The target is a Fis family transcriptional regulator from *Caballeronia terrestris* (possibly a single domain of it), and the binder is a nanobody.

Target sequence: MKKVSHPLKVGMQGAAVVRLHDALQLCLDLGVLLAESPRGRAQFALALAHDRARALYGDATATLVDRFQGERRLLINGEVDAAVADALNELMRGWDSATLH

Starting binder sequence: QVQLVESGGGLVQAGGSLRLSCAASGRTPFIYAMGWFRQAPGKEREFVAAIITSDGSTYYADSVKGRFTISRDNAKNTVYLQMNSLKPEDTAVYYCAALTYETDEVDSESFYLYWGQGTQVTVSS

Everything said here about structure or binding is computed by models, not measured in a laboratory. Residue numbers simply count along each chain as shown, so the nanobody numbers do not follow an antibody numbering scheme.

The first trial takes the starting design as the incumbent and makes one mutation near the end of the binder's CDR3, Tyr114Asn. Predicted affinity decreases. In the incumbent, Tyr114 lies against the target's Asp66 and also hydrogen-bonds to it. With Asn114 the model no longer settles on a trustworthy placement, so there are no new contacts to compare. A likely reason is that asparagine is polar but small, and lacks the broad aromatic surface tyrosine lays beside Asp66. The starting design stays the incumbent.

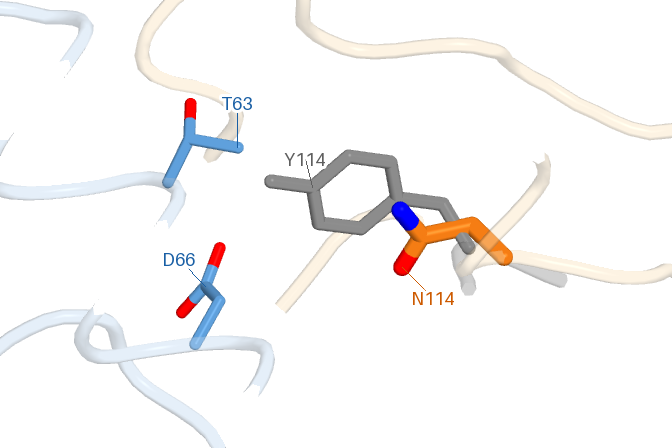
Close-up of Tyr114Asn, with the old side chain in gray, the new one in orange and the target's Thr63 and Asp66 in blue. Each close-up shows one of several predicted models, with close polar atoms joined by dashes; the text goes by what most predictions agree on, which may be fewer bonds.

The next trial combines three mutations, Pro29Arg + Phe30Asn in CDR1 and Tyr114His in CDR3. This variant also drops in predicted affinity. Before the change, Pro29 touches the target's Asp59, Phe30 sits among Phe44, Ala47, Asp59 and Ala60, and Tyr114 holds Asp66. None of the three replacements has a reliably modelled position. Swapping Phe30 for a small polar residue probably gives up greasy contact with Phe44 and Ala47, but with three mutations made together the loss can't be pinned on any one of them. The incumbent is unchanged.

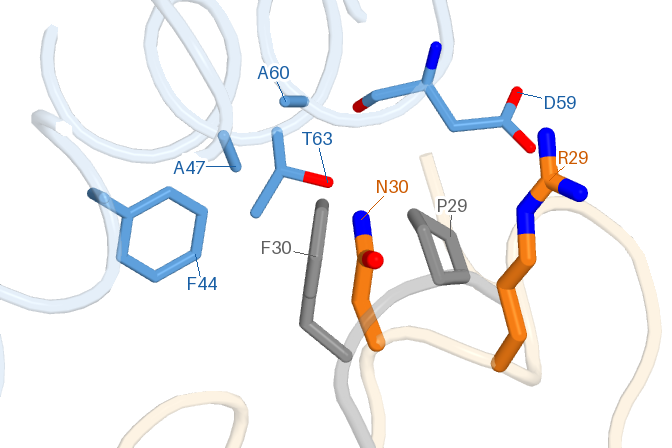
Close-up of Phe30Asn and Pro29Arg, laid onto the earlier design's pose, with the target's Phe44, Ala47, Asp59, Ala60 and Thr63.

Now a single mutation in the middle of CDR3, Tyr101Lys. The model expects weaker binding here too. Tyr101 is one of the busiest residues in the incumbent: it rests against the target's Leu34, Ser37, Gly40 and Phe44, and hydrogen-bonds to Glu36. Lys101 could in principle attract Glu36 by charge, yet the predicted complex becomes unreliable. The inference is that a flexible charged chain doesn't replace an aromatic ring beside Leu34 and Phe44. Tyr101 is kept.

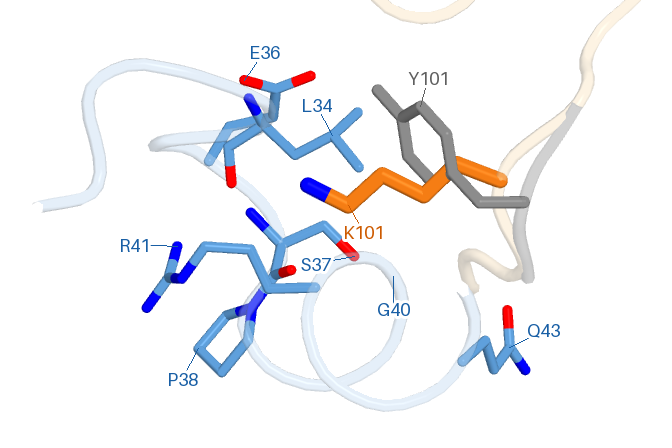
Close-up of Tyr101Lys, laid onto the earlier design's pose, with the target's Leu34, Glu36, Ser37, Pro38, Gly40, Arg41 and Gln43.

Another triple follows: Pro29Ile in CDR1 with Thr100Phe + Glu102Pro in CDR3. Predicted affinity stays about the same, so the incumbent holds. Ile29 loses the touch on Asp59, while Phe100 still meets the target's Thr63, as Thr100 did. The bigger change is at 102. Glu102 has a salt bridge with Arg39 and hydrogen bonds to Gln43; Pro102 has neither, but it lies against Arg39, Gly40 and Gln43, and its backbone hydrogen-bonds to Ser37. Elsewhere, binder Tyr101 gains contact and a hydrogen bond with Arg67. New contacts may offset the lost ones, though the three mutations can't be separated.

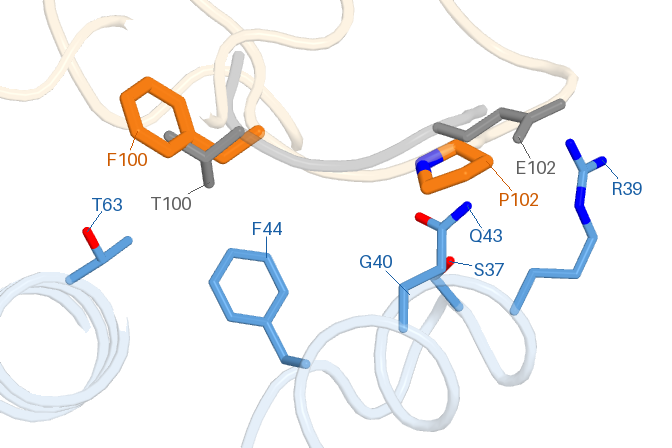
Close-up of Glu102Pro and Thr100Phe, with the target's Ser37, Arg39, Gly40, Gln43, Phe44 and Thr63.

Next come Arg27His + Phe30Met in CDR1 and Thr100Leu in CDR3. Predicted affinity decreases. In the incumbent, Arg27 forms a salt bridge with the target's Asp66 and lies along Val10 and Ala62, Phe30 fills its spot around Phe44, and Thr100 touches Thr63. The model can't place any of the replacements with confidence. Histidine is usually less positively charged than arginine, so a weaker pull on Asp66 is one plausible contribution, but the trial doesn't isolate it. All three original residues stay.

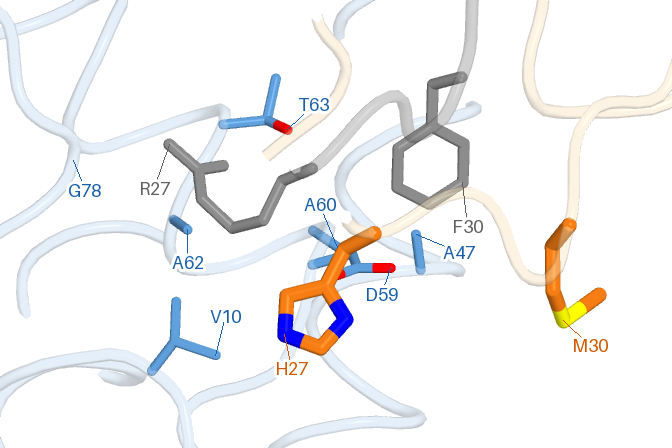
Close-up of Arg27His and Phe30Met, with the target's Val10, Ala47, Asp59, Ala60, Ala62, Thr63 and Gly78.

Asp104Asn, a single mutation in CDR3, removes a negative charge while hardly changing the side chain's size. The model sees no real change in affinity. Asp104 pairs with the target's Arg39 in a salt bridge, and Asn104 has no lasting contact at all. Meanwhile Tyr101 picks up contacts with Glu36 and Arg67, and the backbone of Glu102 gains a hydrogen bond to Ser37 as its side chain loses the one to Gln43. Glu102 also pairs with Arg39 in the incumbent, which may be why one salt bridge seems expendable. Asp104 stays in place.

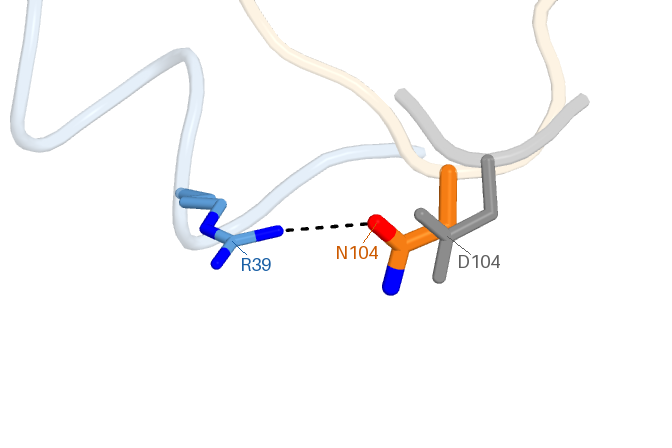
Close-up of Asp104Asn, with the target's Arg39.

Position 101 comes up again, this time as Tyr101Arg. As with lysine, predicted affinity goes down. The incumbent's Tyr101 has its contacts with Leu34, Ser37, Gly40 and Phe44 plus the hydrogen bond to Glu36, and the arginine version gives no dependable pose in which to look for substitutes. Arginine is larger than lysine and can form more hydrogen bonds, yet the result is similar, which fits the idea that this spot wants an aromatic residue more than a positive charge. The incumbent remains the starting design.

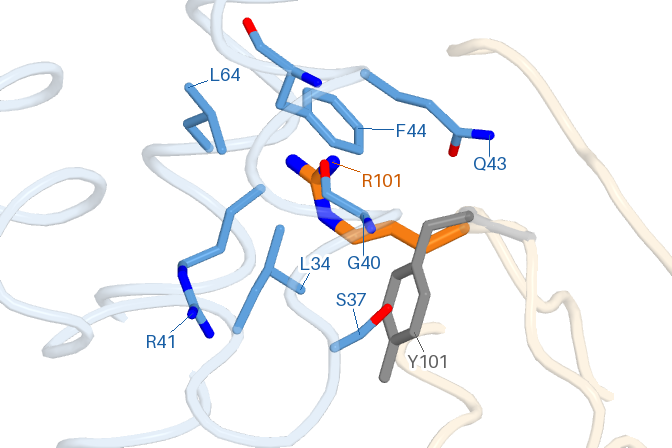
Close-up of Tyr101Arg, laid onto the earlier design's pose, with the target's Leu34, Ser37, Gly40, Arg41, Gln43, Phe44 and Leu64.

Glu102Asp shortens a CDR3 side chain but keeps its charge. Predicted affinity is essentially unchanged. Asp102 retains the salt bridge and contact with the target's Arg39, and its backbone still hydrogen-bonds to Gln43. What disappears is the side chain's own hydrogen bond to Gln43, probably because aspartate is shorter. Binder Arg27 also gains a contact with Asp59. With no gain in the prediction, Glu102 is retained.

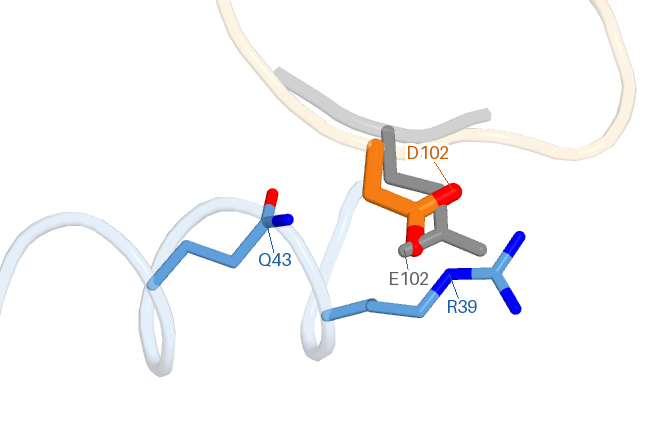
Close-up of Glu102Asp, with the target's Arg39 and Gln43.

Phe111Val trims a large aromatic residue late in CDR3 to a small aliphatic one. Here predicted affinity increases, and the variant becomes the new incumbent. Phe111 lies against the target's Glu36; Val111 makes only a marginal contact, with Arg67. Counting contacts would therefore suggest a loss, not a gain. One cautious inference is that a bulky hydrophobic ring gains little beside a charged glutamate, but the contacts themselves don't explain the improvement. Val111 is carried forward.

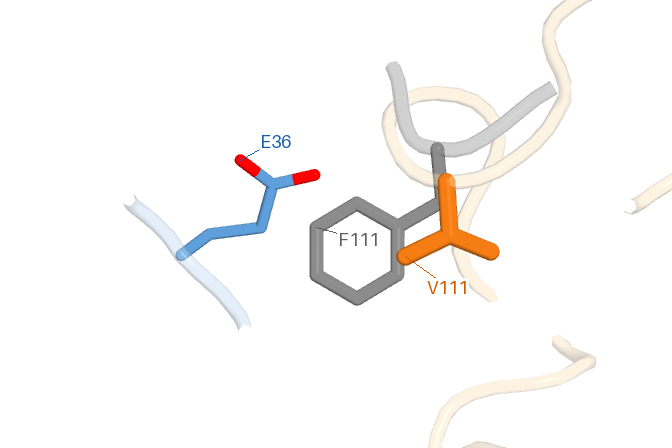
Close-up of Phe111Val, with the target's Glu36.

Two positions along, Leu113His is tried on the Val111 design. Predicted affinity falls sharply. In the incumbent, Leu113 nestles against the target's Asp66 and Arg67, and with histidine there the model loses confidence in the complex. Leucine can lie along the carbon-rich part of the arginine side chain, whereas histidine is more polar and has a different shape, so poorer hydrophobic contact is a reasonable guess. Leu113 stays.

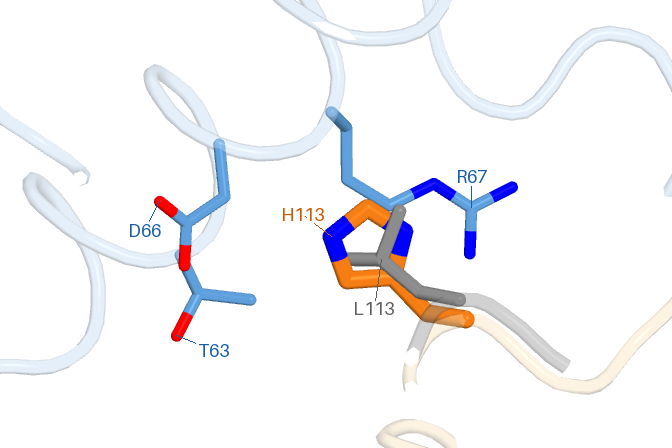
Close-up of Leu113His, with the target's Thr63, Asp66 and Arg67.

Val111Asn returns to the position changed two trials earlier, replacing a hydrophobic residue with a polar one of similar size. Predicted affinity is about the same as the incumbent's. Both Val111 and Asn111 do no more than graze the target's Arg67, and the one gain is a contact between binder Phe30 and Asp59. Since the side chain has so little to do with the target in this model, its polarity may matter little here. Val111 is kept.

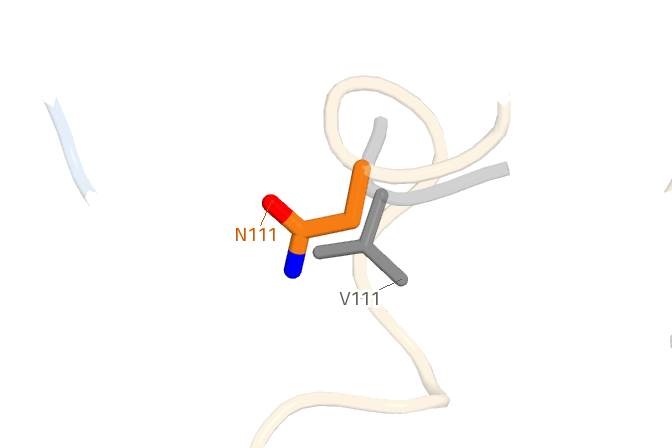
Close-up of Val111Asn, where no target residue is close enough to be drawn.

Phe30Gly strips the side chain from a CDR1 residue. The model predicts a loss of affinity. Phe30 makes contact with the target's Phe44 in the incumbent, and Gly30 leaves the complex without a credible pose. Glycine has no side chain to offer Phe44, and it also makes the loop more flexible; either could contribute. Unlike the earlier triples that touched this position, this trial changes nothing else, so the loss belongs to Phe30 alone. The phenylalanine stays.

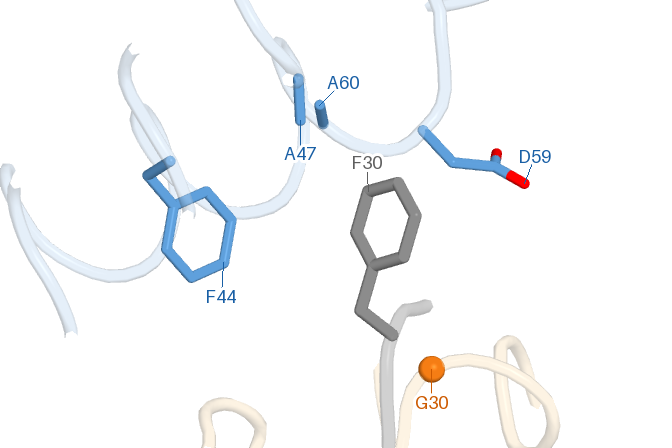
Close-up of Phe30Gly, with the target's Phe44, Ala47, Asp59 and Ala60.

Three CDR3 mutations come together next: Glu102Phe + Asp107Gly + Ser108Leu. Predicted affinity increases, and all three are carried forward into a new incumbent. In the Val111 design, Glu102 is down to a backbone hydrogen bond to the target's Gln43. Phe102 keeps that bond, adds backbone hydrogen bonds to Ser37 and Gly40, and lays its ring against Arg39 and Gln43. Tyr101 and Val111 both gain contact with Glu36, Thr103 gains a hydrogen bond to it, and Thr100 lets go of Thr63. Residues 107 and 108 don't touch the target before or after. Phe102 has the visible new contacts, perhaps because its flat ring suits the arginine side chain, but the other two could still help by reshaping the loop.

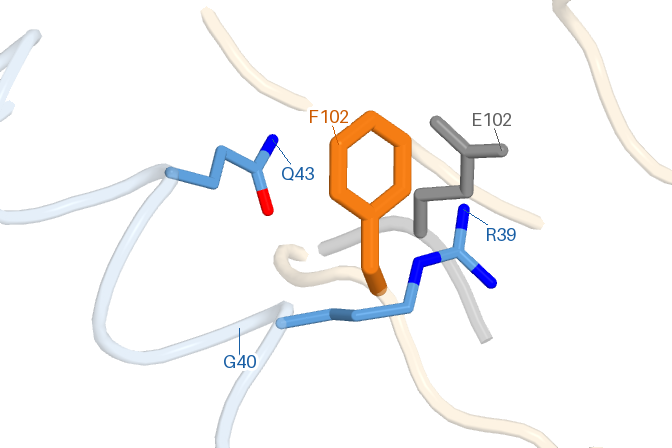
Close-up of Glu102Phe, with the target's Arg39, Gly40 and Gln43.

The next combination is Arg27Lys in CDR1 with Tyr101Trp + Glu105Leu in CDR3. Predicted affinity drops a long way, and the whole binder sits differently on the target. Arg27 had contacted Val10 and Asp59; Lys27 only skims Ile76. Tyr101 had spanned Leu34, Glu36, Ser37, Gly40, Phe44 and Arg67, with a hydrogen bond to Glu36. Trp101 instead lies among Gln43, Phe44, Ala47, Asp59 and Ala60. Position 105 goes from a light touch on Glu36 to one on Gln43. Tryptophan is aromatic but bulkier than tyrosine, so it may not fit the old site, though the shift can't be assigned to one mutation. The incumbent stands.

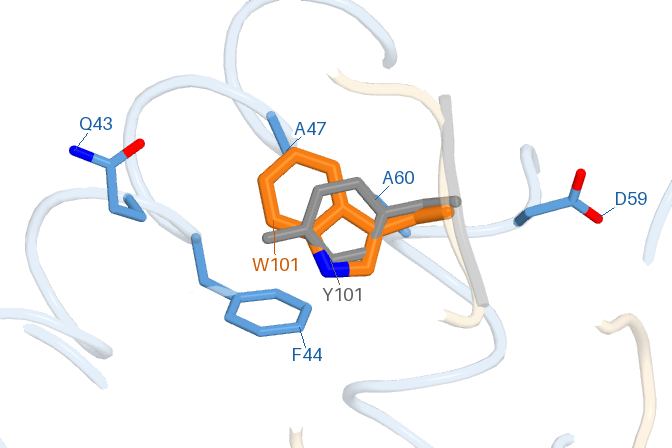
Close-up of Tyr101Trp, with the old binder laid onto the new pose and the target's Gln43, Phe44, Ala47, Asp59 and Ala60.

Pro29Tyr is a single mutation in CDR1. This time predicted affinity rises by a large margin, and Tyr29 joins the incumbent. The contacts don't show why: Pro29 touches the target's Asp59, while Tyr29 has no lasting contact with the target. Perhaps replacing the rigid proline lets the loop settle better, but that is only a guess.

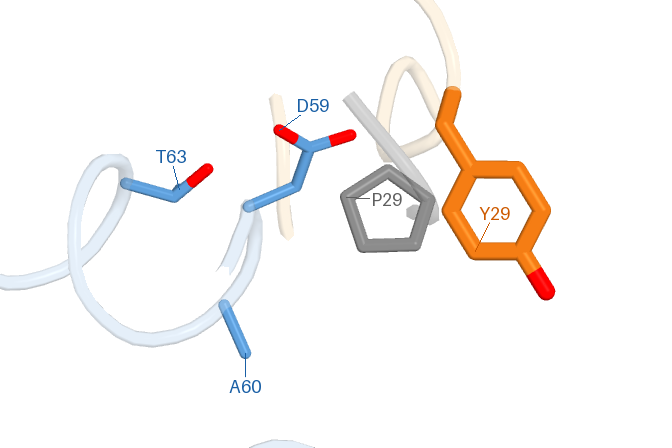
Close-up of Pro29Tyr, with the target's Asp59, Ala60 and Thr63.

Against this Tyr29 design, the next trial sets Ile31Thr in CDR1 and Ser110Lys + Val111Asn in CDR3. Predicted affinity decreases strongly. Val111 now lies against the target's Glu36 and its backbone hydrogen-bonds to Arg67; Asn111 keeps only faint contact with both. Two neighboring interactions vanish as well, Phe102's backbone bond with Gly40 and Thr103's hydrogen bond to Glu36. Residue 31 never meets the target, and Ser110's slight contact with Arg67 is gone. A lysine near Arg67 would add like charge, which may hurt, but no single mutation can be blamed. None is kept.

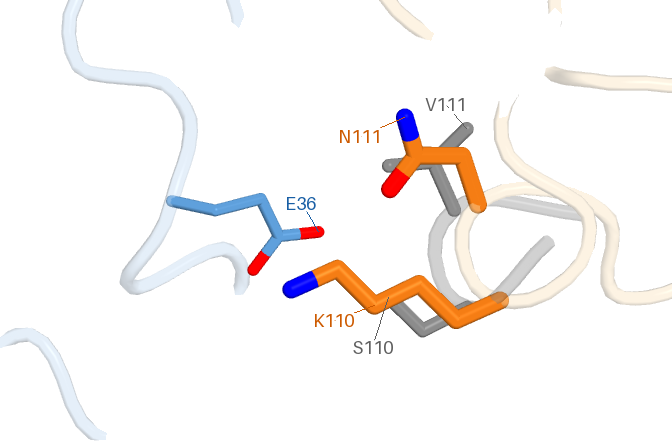
Close-up of Val111Asn and Ser110Lys, with the target's Glu36.

Thr53Ile in CDR2 is then combined with Glu105Asp + Val111Asn in CDR3. Again there is a large predicted loss of affinity. Asn111 gives up Glu36 and the backbone bond to Arg67, keeping a trace of contact with Arg67. Asp105 loses the light touch on Glu36 that Glu105 had, and residue 53 is away from the target throughout. Phe102 and Thr103 lose the same bonds as in the previous trial, and Tyr101 parts from Gly40. This points to a disturbed CDR3, without saying which mutation disturbs it. The incumbent is unchanged.

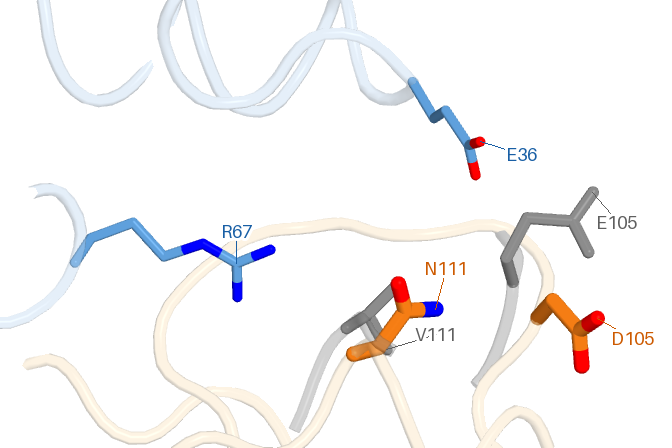
Close-up of Val111Asn and Glu105Asp, with the target's Glu36 and Arg67.

The last trial makes Tyr29Ser + Ile31Thr in CDR1 and Glu105Asp in CDR3. Predicted affinity decreases by a wide margin. Ser29 actually gains a slight contact with the target's Asp59, and Tyr101 gains a hydrogen bond to Arg67. Against that, Phe102's backbone bond with Gly40 and Thr103's bond to Glu36 are lost, as is Glu105's faint contact with Glu36. Serine is far smaller than tyrosine and has no ring, which may matter at 29, but the other two mutations share the uncertainty.

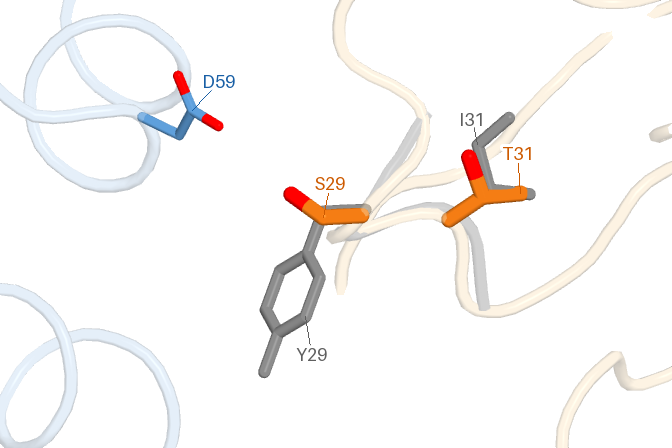
Close-up of Tyr29Ser and Ile31Thr, with the target's Asp59.

The best design overall is therefore the Tyr29 incumbent, which carries Pro29Tyr, Glu102Phe, Asp107Gly, Ser108Leu and Phe111Val. Its predicted affinity is far better than the starting design's, and its modelled interface is confident.

Best binder sequence: QVQLVESGGGLVQAGGSLRLSCAASGRTYFIYAMGWFRQAPGKEREFVAAIITSDGSTYYADSVKGRFTISRDNAKNTVYLQMNSLKPEDTAVYYCAALTYFTDEVGLESVYLYWGQGTQVTVSS

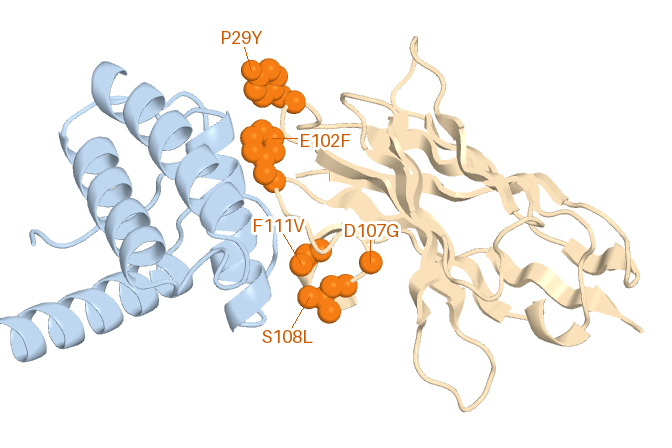
The whole final complex, with the target in pale blue, the binder in pale orange and the side chains that differ from the start as orange spheres.

So what does this target want from a binder? The predictions favor an aromatic anchor at each of three places. Tyr101 should stay tyrosine, to lie along Leu34 and Phe44 and hydrogen-bond to Glu36: lysine and arginine each lose on their own, and tryptophan appears in a combination that loses badly. Phe30 should remain a large aromatic beside Phe44, Ala47 and Ala60, since glycine alone is worse and asparagine and methionine sit in losing groups. Tyr114 suits Asp66 by combining a ring with a hydrogen bond; asparagine fails alone and histidine in company. Next to it, Leu113 looks best left aliphatic against Asp66 and Arg67.

Charge matters less evenly. Arg27 pairs with Asp66 and is worth keeping, although histidine and lysine were tested only alongside other mutations. Asp104's salt bridge with Arg39 looks dispensable, judging by the neutral asparagine. Position 102 is tolerant: aspartate, and proline in a group, change little, while phenylalanine belongs to a winning trio and may work through Arg39, Gln43 and its backbone bonds.

At 111, valine is favored over phenylalanine. Asparagine is neutral in an earlier design but appears in two heavily losing groups later, so valine is the safer choice. At 29, tyrosine brings a large predicted gain that no contact explains, a reminder that residues off the interface can matter. Finally, be wary of altering Ile31 or Glu105: every combination that changes either one loses badly, though neither was tested alone.